Side-chain swaps in a nanobody against an AhpC/TSA family protein

The target was an AhpC/TSA family protein from Pseudomonadota, and the binder was a 117-residue nanobody.

Target sequence: MTRFLRYIVSAALLGAATLAAARGNELAVGQAAPRLTMTTLDGAHFDTRELKGKVVFLTFWATWCGPCRAELPALSRYASAHASQGVVVLALSLDSPADLQQVREIARDLSFPVGMLGDEHVPGYGRIWHLPVSFVIDRQGRLVVDGWKDKDPVWNATRLEREVTPLL

Starting nanobody: QLQLVESGGGLVQAGGSLRLSCTASGSPSTMGWFRQGPGKEREFVAFIYIIGSKTYYADSVKGRFTISRDNAKNTLYLQMNSLKSEDTAVYYCAANSVTDTGAEEVWGKGTRVTVSS

Modelled complex:
Amino acid sequence: MTRFLRYIVSAALLGAATLAAARGNELAVGQAAPRLTMTTLDGAHFDTRELKGKVVFLTFWATWCGPCRAELPALSRYASAHASQGVVVLALSLDSPADLQQVREIARDLSFPVGMLGDEHVPGYGRIWHLPVSFVIDRQGRLVVDGWKDKDPVWNATRLEREVTPLL
Amino acid sequence: QLQLVESGGGLVQAGGSLRLSCTASGSPSTMGWFRQGPGKEREFVAFIYIIGSKTYYADSVKGRFTISRDNAKNTLYLQMNSLKSEDTAVYYCAANSVTDTGAEEVWGKGTRVTVSS
């Protein structure tokens, strides 16, 4: 990580493209997470600026992504079990509108809001070019998990209790 | 270990075509192409999710470039048509592998494409 960050240089001879610039994101753990808005499958609106005071688990998925689908039940149980403690899970699907029925079928049994992403480029978060990818935002709106740098990309109950519950 | 080898770069006249290849030594989840033009930051070109064969393109190449994959050869292709001088760049193959034991992001060394007017 550090070695690649040293390659992030503007116009000098030692200049190098950054992985962050190539993905189009400006994420930094400990800093304010970029604003994200989501319209759910049923038309409800969410805006992460209005979720300060809550811990936000933001996740990108698709119906054709096996590892994504494998983690959704654990996320649903976690969100349900911890709702009164101020956790909010927001899930955005990369599926096209043609696959909306399959997205709705999977989302039917989930305890958290689901929306369609619409565009694989997410301002501030970058281009969603692998899945699953998730981000955790603390009650002050600061990024605490940067999914692009996450070496343990799959979430299960044990990991959620270890890494998200302490933020509640 | 996931490793990537690009080939197919070269000199081509504007309006021409070129096909890039990238052979993977492992089993990636996603493969894609990025490019870095003279004096520019590296930028996204196209990627494919191997499961489901879902493809995505930068706006600047939509309709001109086609990403595809030969699963038997573990090889990613980028067909570049209607090339323009602004397509001049080093093209990098990149891949991600996401498993229960971790995530791995790997880049090739790049292959140069020069589009002459």

Residues are numbered sequentially along each chain, without an antibody numbering scheme. The site on the target consisted mostly of loops, including Trp64, Leu94, Glu120, the stretch from Arg127 to Pro132, Lys151 and Pro153, with a helical portion supplying Leu19, Ala22 and Arg23. All structures and binding outcomes described here were computed, and none was measured. Each mutant was built from the best design so far, the incumbent, and compared with it.

1. N96L replaced a binder asparagine that lay against the target's Trp129 and His130. The mutant underperformed in silico and was set aside. It could not be placed on the target with confidence, so there were no reliable contacts to explain the result.

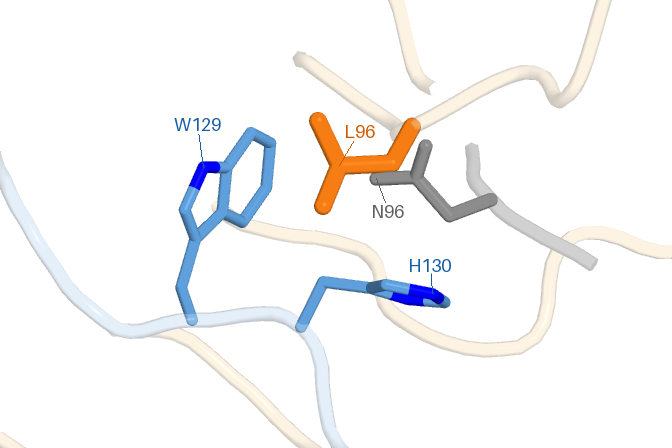
N96L is shown beside target Trp129 and His130, with the old side chain gray, the new one orange and target residues blue. Dashes in these pictures mark polar contacts in a single prediction; a bond that most other predictions lack is treated as absent in the text.

2. Y49F removed the hydroxyl from a tyrosine that nestled among target Trp64, Leu94, Trp129, His130 and Leu131 and hydrogen-bonded to the backbone of Ile128 and His130. The modelled interaction got stronger, and this mutant became the incumbent. Phe49 kept all five packing partners without either hydrogen bond. Burying a hydroxyl means stripping away its water, and those bonds may not have repaid that cost.

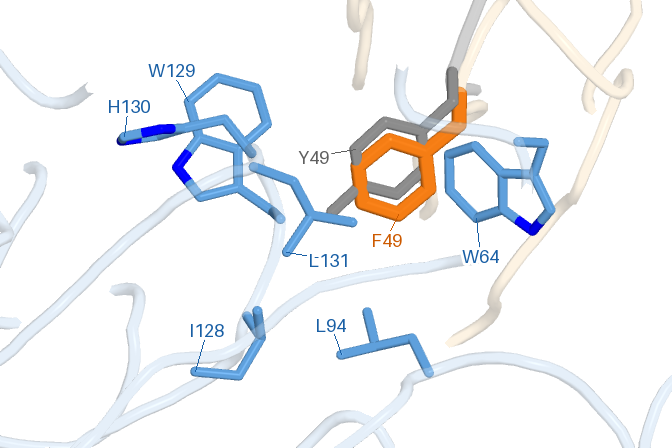
Y49F is shown among target Trp64, Leu94 and Ile128 through Leu131.

3. F47Y added a hydroxyl to a ring that touched target Glu120, Arg127 and Trp129. The swap was predicted to be harmful, so Phe47 stayed. Tyr47 still met Trp129, and it both touched Ile128 and hydrogen-bonded to its backbone, but it left Glu120 and Arg127. The new bond was apparently a poor trade for that packing.

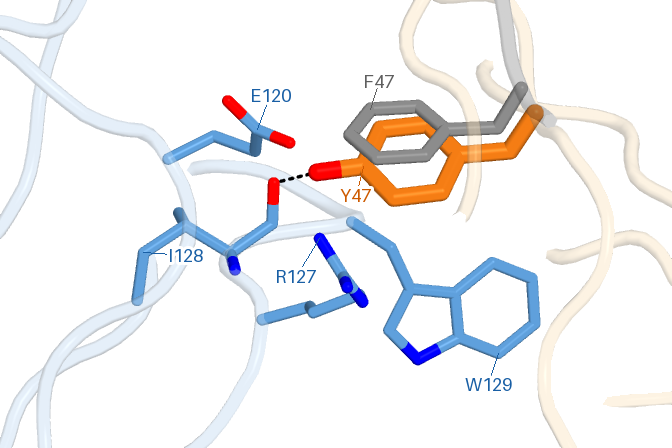
F47Y appears with target Glu120, Arg127, Ile128 and Trp129.

4. V98I lengthened a valine resting on target Pro132 and Pro153. The modelled interaction was essentially unchanged, and the incumbent stood. Ile98 touched target His130 and Pro153, while the binder's Ala103 lost its contact with Pro153. The extra carbon seemed merely to redistribute the packing.

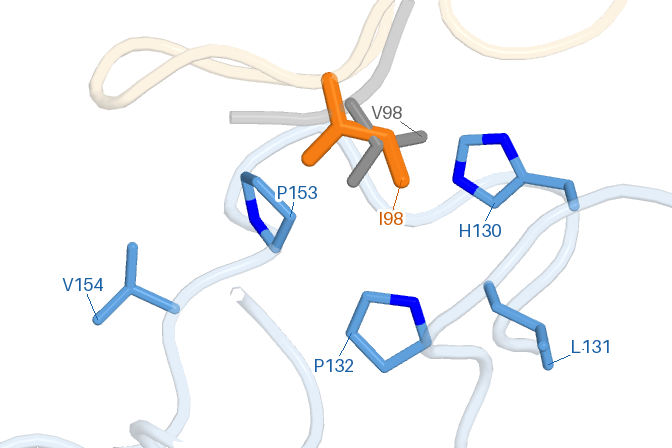
V98I is drawn near target His130, Pro132 and Pro153.

5. N96Y put an aromatic ring in place of the asparagine beside target Trp129 and His130. This mutant outperformed the incumbent in silico, and the swap was carried forward with Y49F. Tyr96 had the same two partners, and the binder's Glu105 gained a hydrogen bond to His130. The broad ring may have covered these aromatic neighbors better and helped position the histidine.

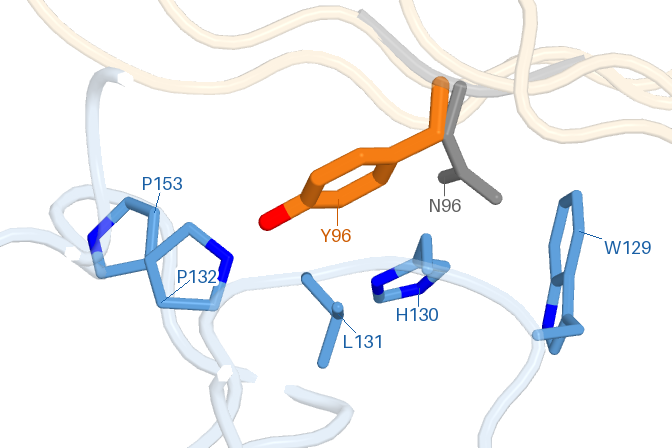
N96Y is shown with target Trp129 through Pro132, along with Pro153.

6. G52P changed a binder loop glycine that had no consistent contact with the target. The modelled interaction became much stronger, and the new incumbent carried Y49F, G52P and N96Y. Pro52 lay against target Trp64. Proline rings pack well on aromatic faces and also restrict backbone motion, so both the added contact and a stiffer loop could have contributed.

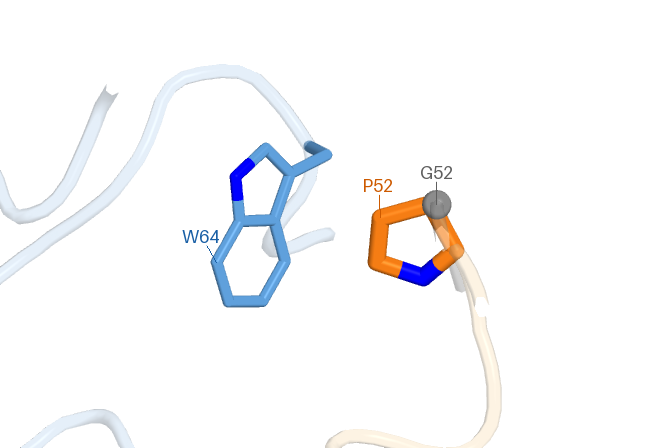
G52P appears beside target Trp64.

7. V98Q put a longer, polar side chain where valine touched target Pro153. The predicted effect was harmful, and valine was retained. Gln98 still reached Pro153, but the binder's Thr30 lost a hydrogen bond to the backbone of target Trp129. A flexible amide probably suited the nonpolar proline surface less well than valine or isoleucine did.

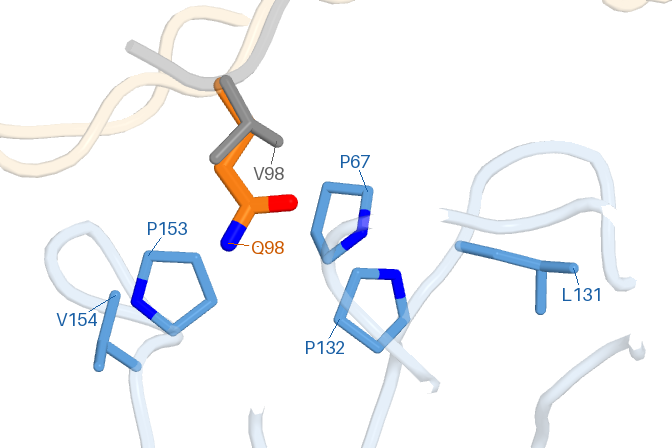
V98Q is drawn with target Pro67, Leu131, Pro132, Pro153 and Val154.

8. K54H replaced a lysine that only grazed target Trp64 and Ser96 in the incumbent. The mutant underperformed by a wide margin in silico and was dropped. His54 settled against Trp64, and binder Ala103 gained packing against target Lys151. However, binder Thr30 lost its bond to target Trp129, and binder Val98 parted from target Pro153. These losses elsewhere may have outweighed the added packing.

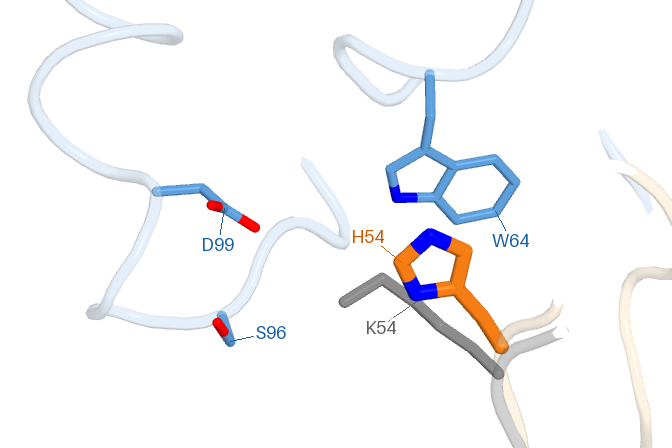
K54H is shown near target Trp64, Ser96 and Asp99.

9. A95L enlarged an alanine that made only glancing contact with target Trp129. The modelled interaction got much weaker, so Ala95 remained. Leu95 engaged the tryptophan no better, and binder Val98 lost contact with target Pro153. The contacts explained little of so large an effect, though the added bulk might have disturbed the nanobody's own packing.

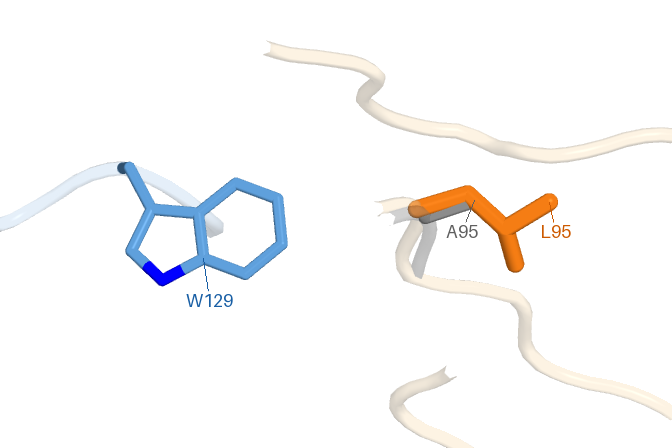
A95L appears with target Trp129.

10. F47L exchanged the ring spanning target Glu120, Arg127 and Trp129 for a smaller, branched side chain. It was predicted to be very harmful and was not kept. Leu47 reached only Trp129. Although binder Ala103 gained packing against target Lys151, the hydrogen bonds from binder Thr30 and Glu105 to target Trp129 and His130, respectively, disappeared. The position appeared to need the reach of a flat ring as well as its nonpolar character.

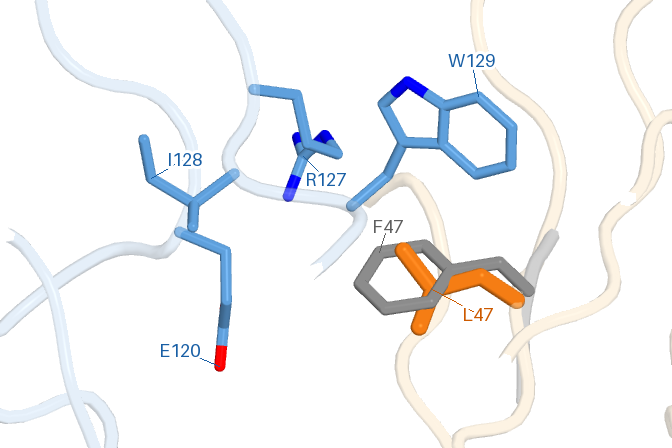
F47L is drawn among target Glu120, Arg127, Ile128 and Trp129.

11. Y96H substituted a smaller, more polar ring for the tyrosine against target Trp129 and His130. The modelled interaction weakened, leaving Tyr96 in place. His96 kept both partners and even added a hydrogen bond to His130. Tyrosine's larger aromatic surface was probably worth more than that bond, and the earlier leucine mutant suggested that nonpolar bulk alone was no substitute.

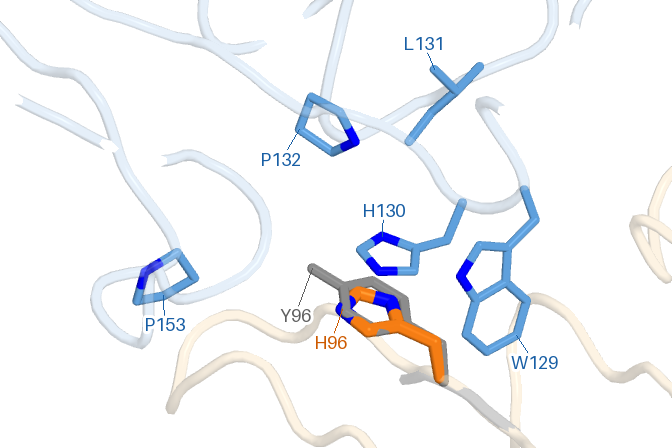
Y96H is shown with target Trp129 through Pro132, along with Pro153.

12. K54V placed a short, nonpolar side chain where lysine brushed target Trp64 and Ser96. In silico, the mutant greatly underperformed the incumbent, which was retained. Val54 had no lasting target contact, and binder Thr30 again lost its bond to target Trp129. Both replacements for Lys54 gave up a long, positively charged side chain. Since it had formed a salt bridge with target Asp99 in the starting design, lost electrostatic attraction was a plausible common cause, although the incumbent showed no such bridge.

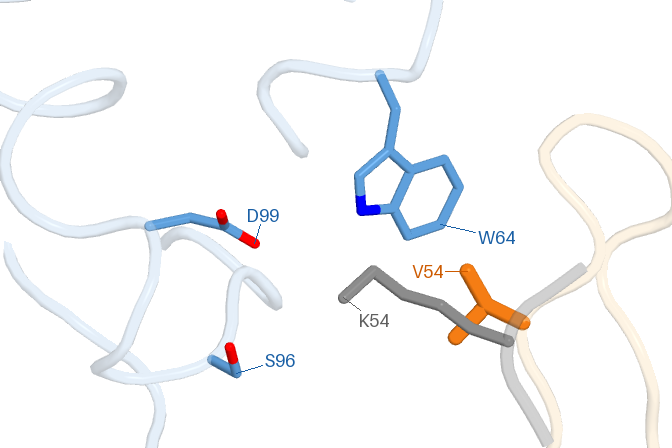
K54V appears near target Trp64, Ser96 and Asp99.

13. A103S added a hydroxyl to an alanine that touched target Pro153 and shared a backbone-to-backbone hydrogen bond with target Lys151. The swap was predicted to be harmless but offered no advantage, so alanine stayed. Ser103 preserved both contacts and made a further hydrogen bond to the Lys151 backbone, which perhaps only replaced one to water.

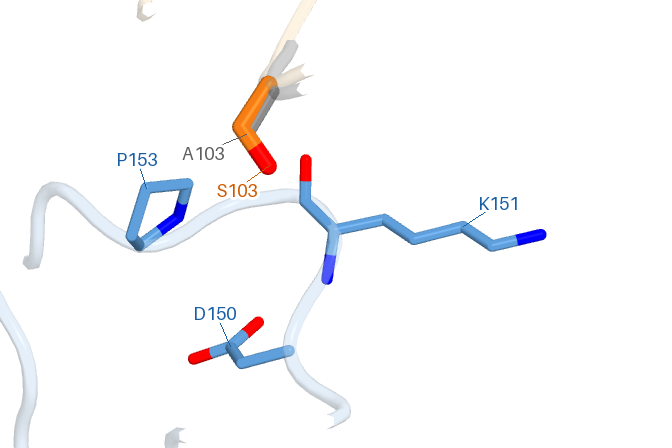
A103S is drawn beside target Asp150, Lys151 and Pro153.

14. A103L put a bulkier side chain at the same alanine next to target Lys151 and Pro153. The modelled interaction was far weaker, and the mutant was discarded. Leu103 lost both the backbone bond and the proline contact and instead touched target His130, which no longer hydrogen-bonded to binder Glu105. The close approach of the two backbones seemed to leave room for alanine or serine but too little for leucine.

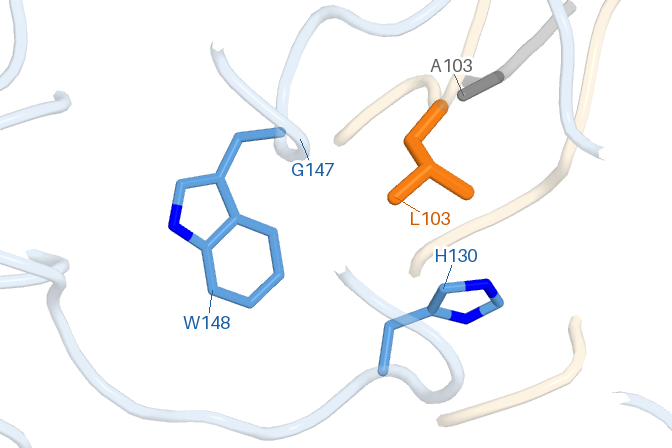
A103L is shown with target His130, Gly147 and Trp148, with the old binder laid onto the new pose.

15. I51M exchanged a branched isoleucine, which scarcely reached target Trp64, for flexible methionine. The swap was predicted to be harmful, and Ile51 was kept. Met51 had the same marginal contact, so the interface offered no clear explanation. Isoleucine may have been better at supporting the binder's loop.

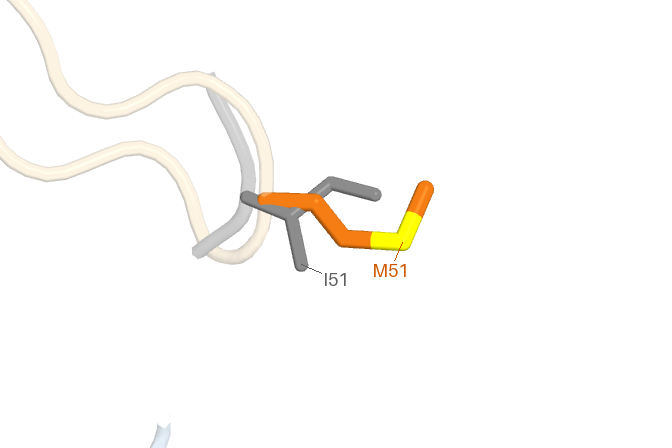
I51M appears alone, with no target residue close enough to be drawn.

16. F49W enlarged the ring surrounded by target Trp64, Leu94, Trp129, His130 and Leu131. The mutant underperformed severely in silico, and Phe49 remained. Trp49 kept four of those partners but lost Leu94. Its double ring probably could not seat as well in this largely nonpolar pocket, where phenylalanine had also been favored over tyrosine.

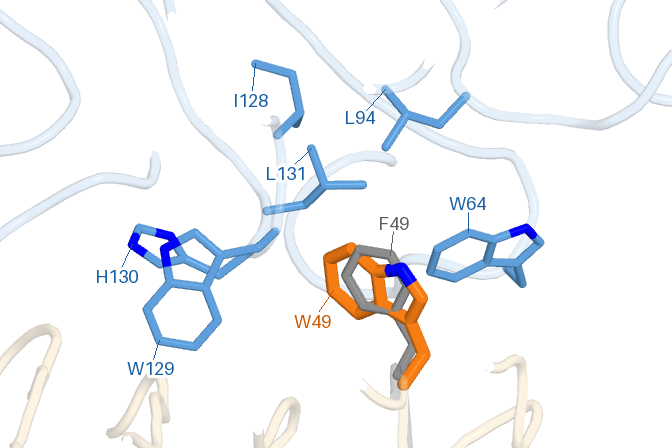
F49W is drawn among target Trp64, Leu94 and Ile128 through Leu131.

17. F47Y, now in a binder carrying Pro52 and Tyr96, added a hydroxyl to the ring against target Glu120, Arg127 and Trp129. The modelled interaction weakened sharply, and the incumbent held. As before, Tyr47 touched target Ile128 and Trp129 and bonded to the Ile128 backbone, while losing Glu120 and Arg127. Leucine had lost the same pair, which supported the idea that those contacts mattered.

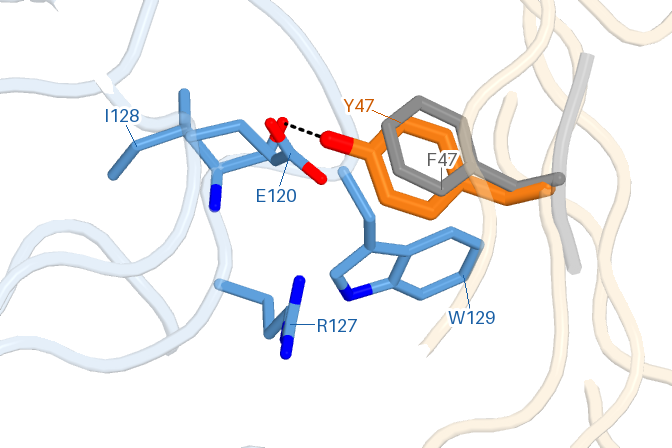
F47Y is shown beside target Glu120, Arg127, Ile128 and Trp129.

18. E105Y replaced a glutamate that formed a salt bridge with target Arg23, lay against Trp129 and hydrogen-bonded to His130. The swap was predicted to be very harmful and was not adopted. Tyr105 touched Trp129 and His130 and kept a hydrogen bond to the latter, but the salt bridge vanished, as did the contact between binder Glu41 and target Ala21. Removing the negative charge likely loosened the modelled hold on the target's helix.

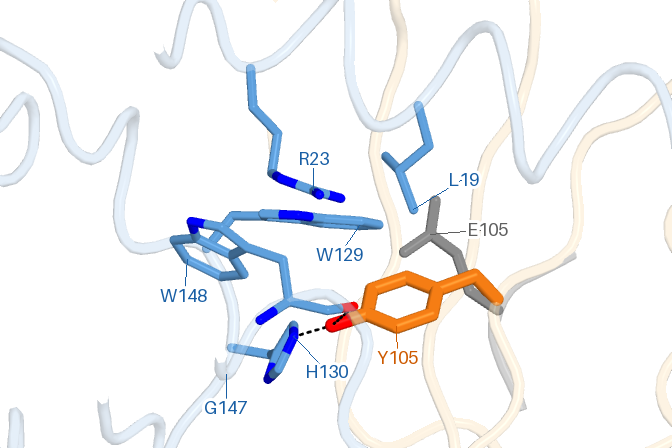
E105Y appears with target Leu19, Arg23, Trp129 and His130, with the old binder laid onto the new pose.

The best design overall was mutant 6, which combined Y49F, G52P and N96Y. It far outperformed the starting nanobody in silico, and its interface was predicted with confidence.

Final nanobody: QLQLVESGGGLVQAGGSLRLSCTASGSPSTMGWFRQGPGKEREFVAFIFIIPSKTYYADSVKGRFTISRDNAKNTLYLQMNSLKSEDTAVYYCAAYSVTDTGAEEVWGKGTRVTVSS

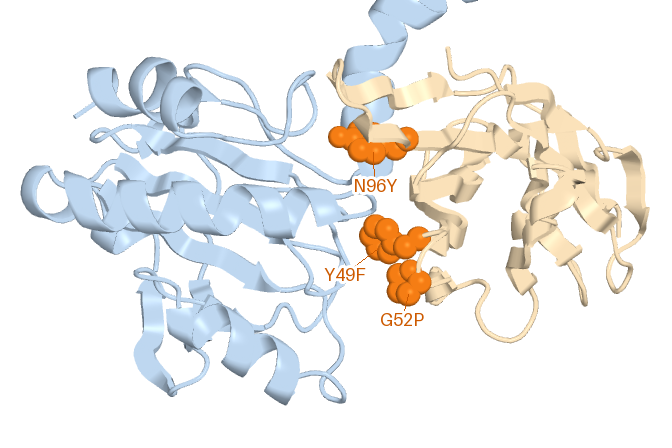
The whole final complex is shown with the target pale blue, the binder pale orange and the side chains that differ from the start as orange spheres.

For this target, the predictions favored a binder that surrounded Trp129, here using its own Thr30, Phe34, Phe47, Phe49, Ala94, Tyr96 and Glu105. Among the side chains tried, they preferred phenylalanine at binder positions 47 and 49, the first reaching target Glu120 and Arg127 and the second fitting among target Trp64, Leu94 and Leu131. They also favored tyrosine at 96 against target Trp129 and His130, proline at 52 against target Trp64, and glutamate at 105 opposite target Arg23.

Around that core, the models preferred a binder with a small residue at 103, valine or isoleucine at 98, and Ile51, Lys54 and Ala95 left intact despite their sparse contacts. They argued against extra bulk at 49, 95 and 103, leucine at 47 or 96, and loss of charge at 54 or 105. They also disfavored ring hydroxyls at 47 and 49, and throughout the series a hydrogen bond alone was a poor guide to predicted binding strength.